The target is the outer membrane chaperone Skp from a Vulcanimicrobiota bacterium.

Target sequence: MKRLLILTATLAAMAGCSSQPATVATLDVTRIQANWPKFINYSNQLASDTDAIQRSGASVRQKQQQLDALRRRYVSMQDEVTGDVRNAAAQVANDKHLRLVVTRQFVGYGGIDITPDVEKILRITEKPSPKP

Starting minibinder sequence: MSEEEREKRKKFIRRLKELILKKILKDLKKKKEKEKSKSKKSLKKSIELAEELIKALEELEGKSDNGKNVSVEIEDGVVFISPQ

Co-folded model of the target and the binder:
């Protein structure tokens, strides 16, 4: 390590970009949402409540008001699960001395994948597919 | 990597730098309103943080098209970049 730095000292002195460590954490939110019972249960409850309102005998105006109220509750549930993920991811990132978390939608390759560590904090048990 | 992919990634990184700086400045304005003893020292540290984060992002192979609608949030000293 130090011998390599000596060999490239003149070039490396100006280009701090040749370095590491990796300072970016990546997070697969889609995988978390697919395997997280809390999120799945909220989604199922929203679908059930929506169906119940639509099949009720209420007037069109009353159904719209009820659906708007349901939508607001769903936003609150989404804020809760988003906060849980963000808090868990911040804890993992701080433990690994990382200051930046990027969702995998924006990353083709690179970074440190913290998804398993976040899943552990959230107590998400991935269902291993039955092996072929 | 092609020159077109490199240019798209460069534009994506530039856009992320702007969004990160914008979010940091917005958060500093909020803190200044709550804690009126805020100093110029806190602003300087925030700019240095943004520059360090941009350097880290430049080491990633990003998907430039997905970066158009980006949300930047800060939680417990960690910057989160996610889709809007």
């Amino acid at each position: 390590m130090k011998r390599l730095l000596i060999l490239t000292a003149t070039l490396a002195a100006m280009a701090g970009c040749s370095s590491q460590p990796a300072t970016v954490a990546t997070l697969d939110v889609t995988r978390i949402q697919a395997n997280w019972p809390k999120f799945i249960n909220y989604s199922n409850q929203l679908a059930s409540d929506t169906d119940a309102i639509q099949r009720s005998g209420a007037s069109v105006r009353q159904k719209q008001q009820q659906l708007d109220a349901l939508r607001r509750r769903y936003v609150s549930m989404q804020d809760e699960v988003t906060g849980d993920v963000r808090n868990a991811a911040a804890q993992v990132a701080n433990d690994k001395h990382l200051r930046l978390v990027v969702t995998r939608q924006f990353v083709g390759y690179g970074g440190i994948d913290i998804t398993p560590d976040v899943e552990k904090i959230l107590r998400i048990t991935e269902k291993p597919s039955p092996k072929p | 990597m092609s020159e077109e992919e490199r240019e798209k990634r460069k534009k994506f990184i530039r856009r992320l730098k702007e969004l990160i700086l914008k979010k940091i400045l917005k958060d500093l304005k909020k803190k200044k309103e709550k804690e009126k003893s805020k100093s110029k020292k806190s602003l300087k540290k925030s700019i240095e943080l943004a520059e360090e984060l941009i350097k880290a992002l430049e080491e990633l192979e990003g998907k430039s098209d997905n970066g158009k609608n980006v949300s930047v949030e800060i939680e417990d000293g960690v910057v989160f970049i996610s889709p809007q």

All structures and outcomes here are computed predictions, not laboratory measurements.

Problem 1. In the starting binder, the first baseline, L60 in helix 2 touches target V24 and G110, loop residue E61 makes backbone hydrogen bonds with target G108 and Y109, and F80 in strand 2 covers target R86, A89, A90 and V101. Is predicted binding preserved, improved or reduced following L60I, E61L and F80I?

Solution. Greatly improved, and this design becomes the baseline. I60 takes over the backbone bonds, L61 lies against target F106, and I80 keeps only target R86 and V101. Binder G62 gains a backbone bond with target F106, while target R99 trades a hydrogen bond with binder G77 for a salt bridge with binder E52. A better-seated loop may explain the gain, though no edit is isolated.

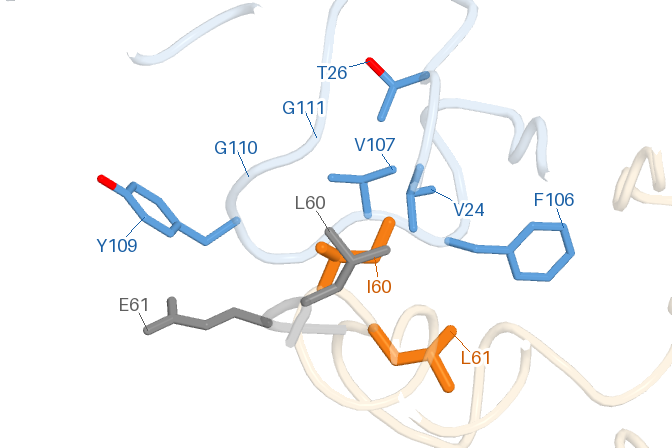
L60I and E61L, old side chains gray and new ones orange, with target V24, F106 and Y109 in blue. The close-ups each come from a single predicted structure, whose polar contacts are dashed; some don't hold up in repeat predictions, and the text doesn't count them.

Problem 2. In binder helix 2, L49 touches target R99, and I60 touches target V24, Y109 and G110. Would L49Q with I60M be a step backward?

Solution. Yes, predicted binding worsens. Q49 hardly reaches target R99, whose salt bridge disappears, and M60 loses its packing and backbone bond with target Y109. Either loss could matter.

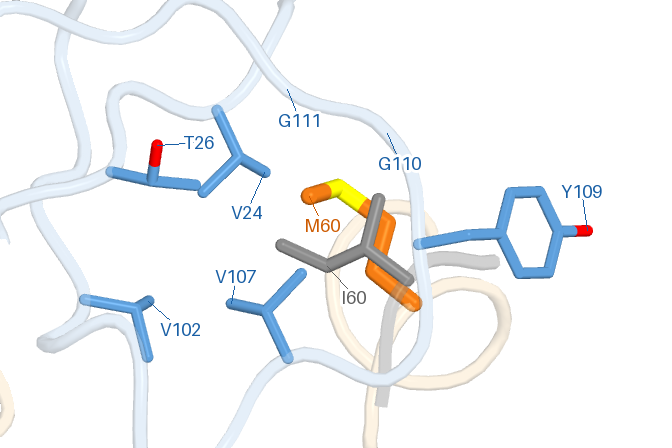
I60M beside target V24, V107, Y109 and G110.

Problem 3. Binder I60 sits against target V24, and V78 in strand 2 rests on target A90 and A93. Up, down or flat: predicted binding after I60V and V78Q?

Solution. Sharply down, with no reliable placement on the target. Valine shortens a packing side chain, and polar glutamine probably suits the target's alanine patch poorly.

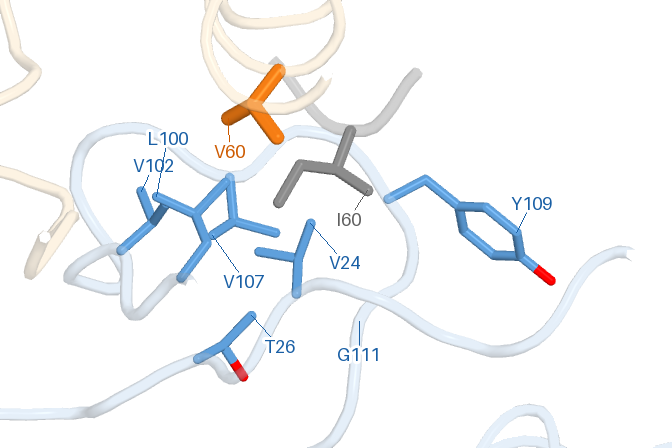
I60V laid onto the baseline pose, near target V24, V107 and Y109.

Problem 4. Binder A56 in helix 2 grazes target V24, and E73 in strand 1 touches target R86. Would the A56V, E73D design be expected to bind better or worse than the baseline?

Solution. Much worse, and the complex is too uncertain to read. Valine may crowd the interface and favors helices less than alanine, but the shorter aspartate could also contribute.

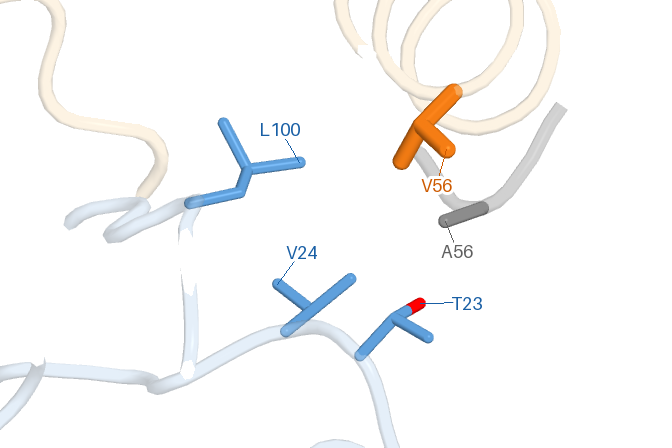
A56V laid onto the baseline pose, near target T23, V24 and L100.

Problem 5. Binder L57 in helix 2 touches target V102, L61 touches target F106, and E75 in strand 1 touches target R86, N87 and A90. Suppose L57E, L61R and E75R are introduced: what happens to binding?

Solution. Predicted binding decreases steeply, and no dependable pose emerges. Two hydrophobic contacts become charged, and R75 would face the like charge of target R86, all plausible penalties.

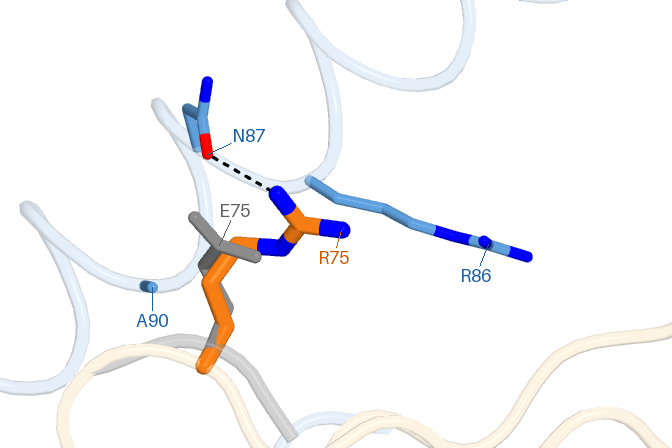
E75R with target R86, N87 and A90.

Problem 6. Binder L53 in helix 2 rests on target L100, and E75 lies against target R86. Is predicted binding preserved, improved or reduced following L53V and E75Q?

Solution. Reduced. Both positions keep their partners, and Q75 adds a hydrogen bond to target N87, but packing is lost between binder I60 and target Y109, and between binder I81 and target V102. Smaller valine may shift the fit, or the missing charge may cost attraction to target R86.

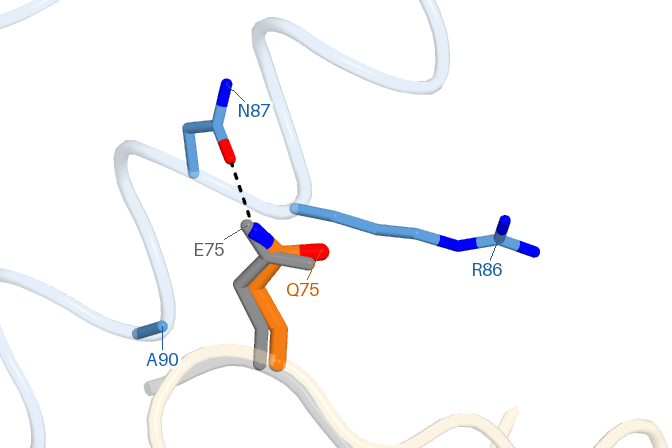
E75Q with target R86, N87 and A90.

Problem 7. Binder E73 touches target R86, while S82 in strand 2 only brushes target T103 and F106. Would E73D with S82N be a step backward?

Solution. Yes, predicted binding worsens greatly, leaving no trustworthy contacts to explain why. E73D now appears in two large losses, which makes it suspect without isolating it. Aspartate and asparagine both tend to suit strands poorly.

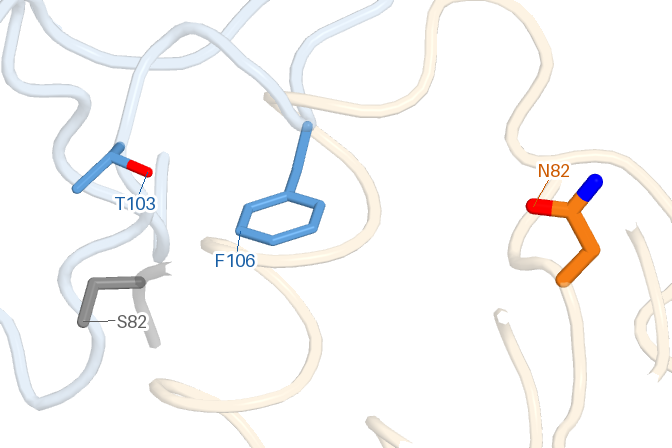
S82N laid onto the baseline pose, beside target T103 and F106.

Problem 8. Binder L57 touches target V102, and loop residue N66 has no lasting contact. Binder V79 in strand 2 pairs its backbone with target R99 and V101 and touches target L100. Up, down or flat: predicted binding after L57I, N66Q and V79S?

Solution. Far down, with no settled pose. Serine can make the same backbone bonds, but lacks valine's hydrophobic bulk and strand preference, so it may undermine the pairing. The other edits may share the blame.

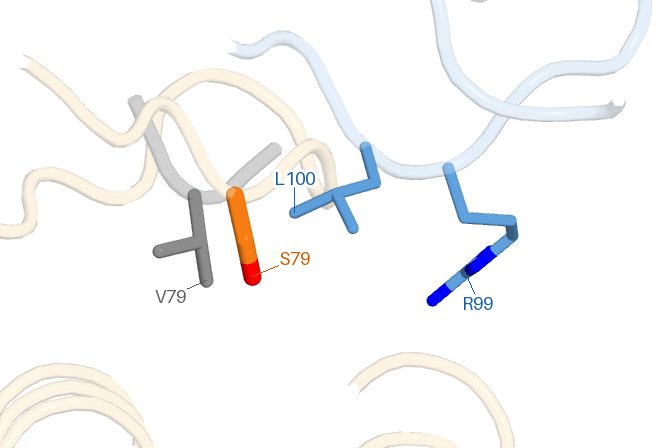
V79S with target R99 and L100.

Problem 9. Binder K23 in helix 1 has no consistent target contact, and L53 touches target L100. Would the K23A, L53M design be expected to bind better or worse than the baseline?

Solution. Better, and both edits are carried forward. M53 still touches target L100, A23 gains no partner, and binder L49 leaves target R99. These contacts do not explain the gain. Flexible methionine may fit more comfortably, or alanine may steady its helix.

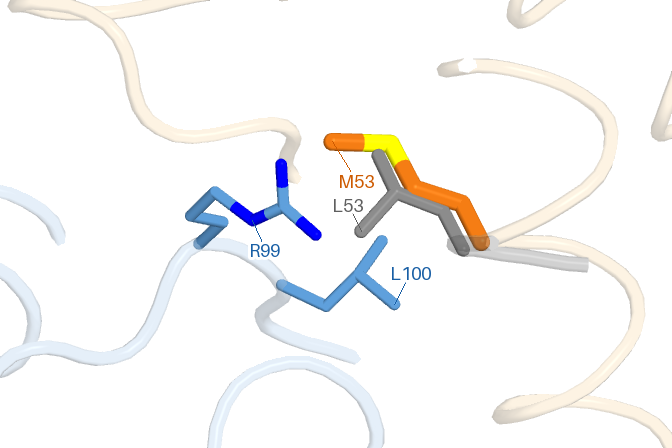
L53M with target R99 and L100.

Problem 10. Binder M53 lies on target L100, and V78 on target A90 and A93. If M53K and V78G are introduced, what happens to binding?

Solution. Predicted binding falls drastically, and the binder cannot be placed with confidence. Lysine brings charge to a hydrophobic contact, while glycine removes a side chain and probably loosens the strand.

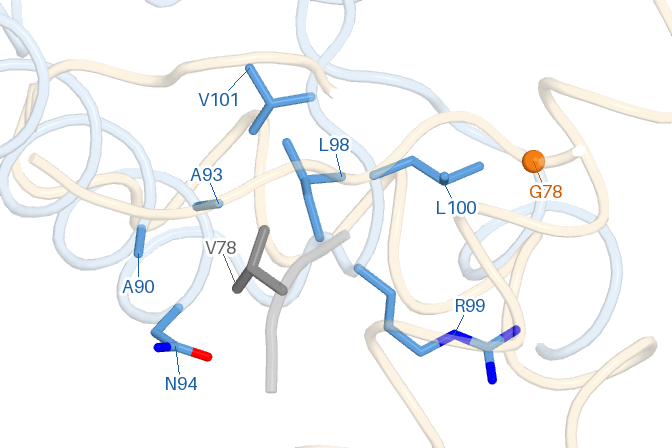
V78G laid onto the baseline pose, near target A90, A93 and R99.

Problem 11. Binder E73 touches target R86, and loop residue D76 hydrogen-bonds through its backbone to target N94. Is predicted binding preserved, improved or reduced following E73S and D76H?

Solution. Improved, giving a new baseline. H76 keeps the bond and also rests on target A90, which binder E75 leaves, while S73 scarcely reaches target R86. Histidine's packing against the target helix is a plausible cause, though serine may contribute.

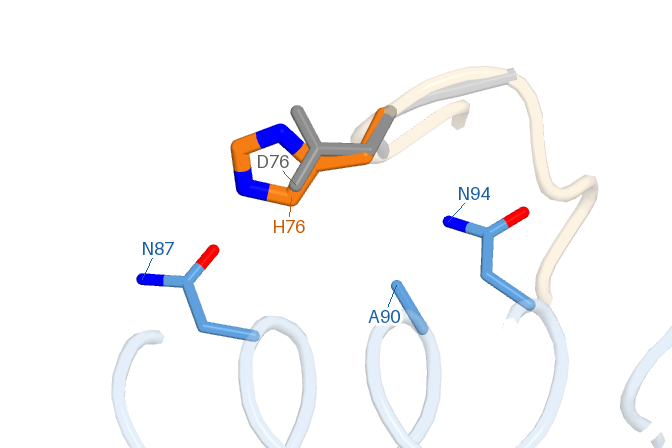
D76H with target N87, A90 and N94.

Problem 12. Binder L61 rests on target F106, and S71 in strand 1 grazes target R86. Would L61S with S71E be a step backward?

Solution. Yes, a large one for predicted binding, with no reliable pose. Serine probably cannot replace leucine against the aromatic ring, in line with the loss involving L61R, although neither edit is tested alone.

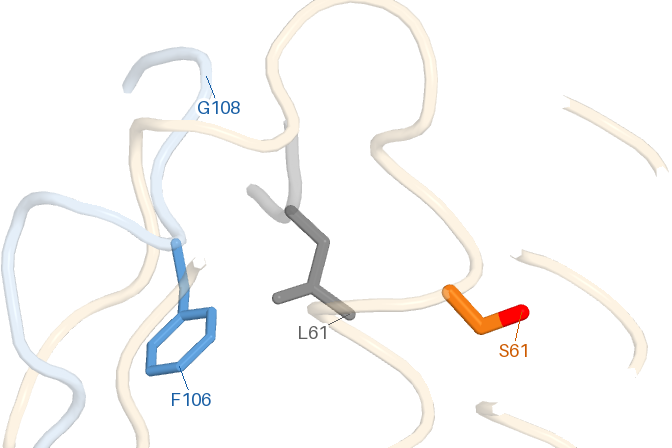
L61S laid onto the baseline pose, beside target F106 and G108.

Problem 13. Binder E52 in helix 2 no longer holds a steady contact, while H76 touches target A90 and bonds to target N94. Up, down or flat: predicted binding after E52Q and H76K?

Solution. Down. Q52 has no partner and K76 keeps both of histidine's, so the contacts offer no explanation. Both edits make the binder more positive, which may be unfavorable near target R86 and R99.

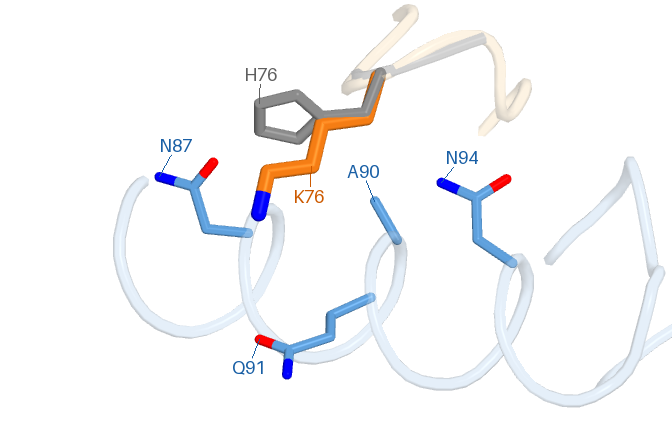
H76K with target N87, A90, Q91 and N94.

Problem 14. Binder K29 in helix 1 has no lasting contact, S73 grazes target R86, and E75 lies against that same arginine. Would the K29R, S73E, E75V design be expected to bind better or worse than the baseline?

Solution. Worse, even though E73 regains target R86 and V75 touches target R86, N87 and A90. Added contact does not ensure a gain, and this partly polar patch may prefer glutamate at binder position 75.

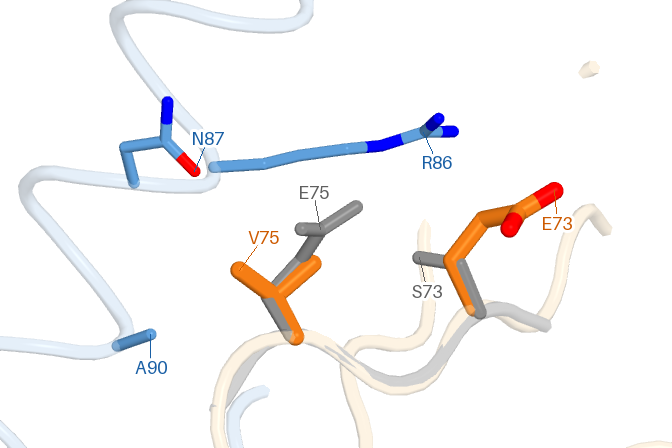
E75V and S73E with target R86, N87 and A90.

Problem 15. Binder E75 touches target R86, and S82 lightly brushes target R86, T103 and F106. Suppose E75F and S82R are introduced: what happens to binding?

Solution. Predicted binding decreases greatly, and the pose is unresolved. Both side chains grow, and removing an acid while adding a base near target R86 is probably unfavorable.

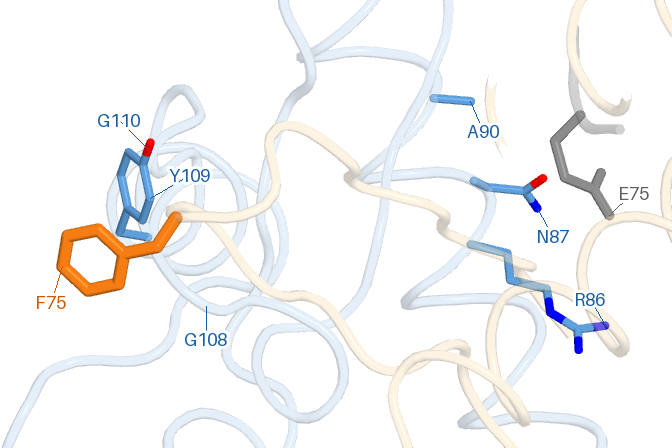
E75F laid onto the baseline pose, near target R86, N87 and A90.

Problem 16. Binder D65 in the loop and V70 in strand 1 both touch target F106. Is predicted binding preserved, improved or reduced following D65L and V70F?

Solution. Roughly preserved, so the baseline stays. F70 lies on target F106, L65 hardly reaches it, and binder L49 regains target R99. The changes may offset each other, or the ring may already be adequately covered.

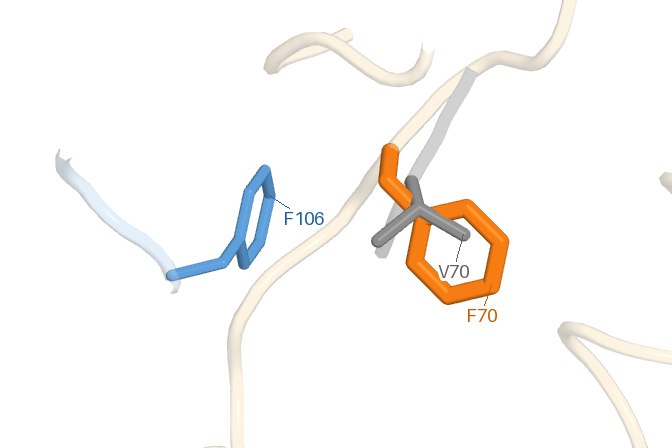
V70F with target F106.

The best design overall comes from Problem 11. It carries K23A, L53M, L60I, E61L, E73S, D76H and F80I, and is predicted to bind far better than the start, with a confidently modelled interface.

Final sequence: MSEEEREKRKKFIRRLKELILKAILKDLKKKKEKEKSKSKKSLKKSIELAEEMIKALEEILGKSDNGKNVSVSIEHGVVIISPQ

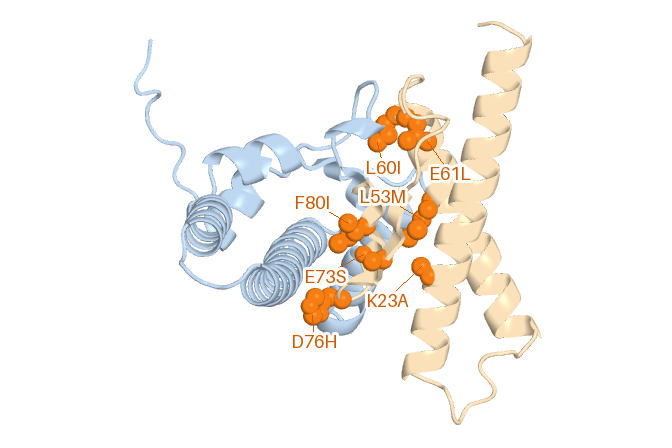
The final complex, with the target pale blue, the binder pale orange and side chains that differ from the start as orange spheres.

The predictions favor a binder strand whose V79 and I81 pair through the backbone with target R99, V101 and T103. Nonpolar side chains support it: V78 on target A90 and A93, I80 on target V101, and M53 and L57 on target L100. They also favor isoleucine at binder position 60 against target V24, backbone bonds from I60 and G62 to target G108 and F106, and binder L61, V70 and P83 around the F106 ring. Along the target helix, they favor binder E75 beside target R86 and binder H76 against target A90 and N94.

They disfavor polar, charged or much smaller replacements at binder positions 53, 57, 61, 78 and 79, aspartate at 73, larger residues at 82, and added positive charge near the target's arginines. Because every design combines edits, these preferences for single positions remain inferences.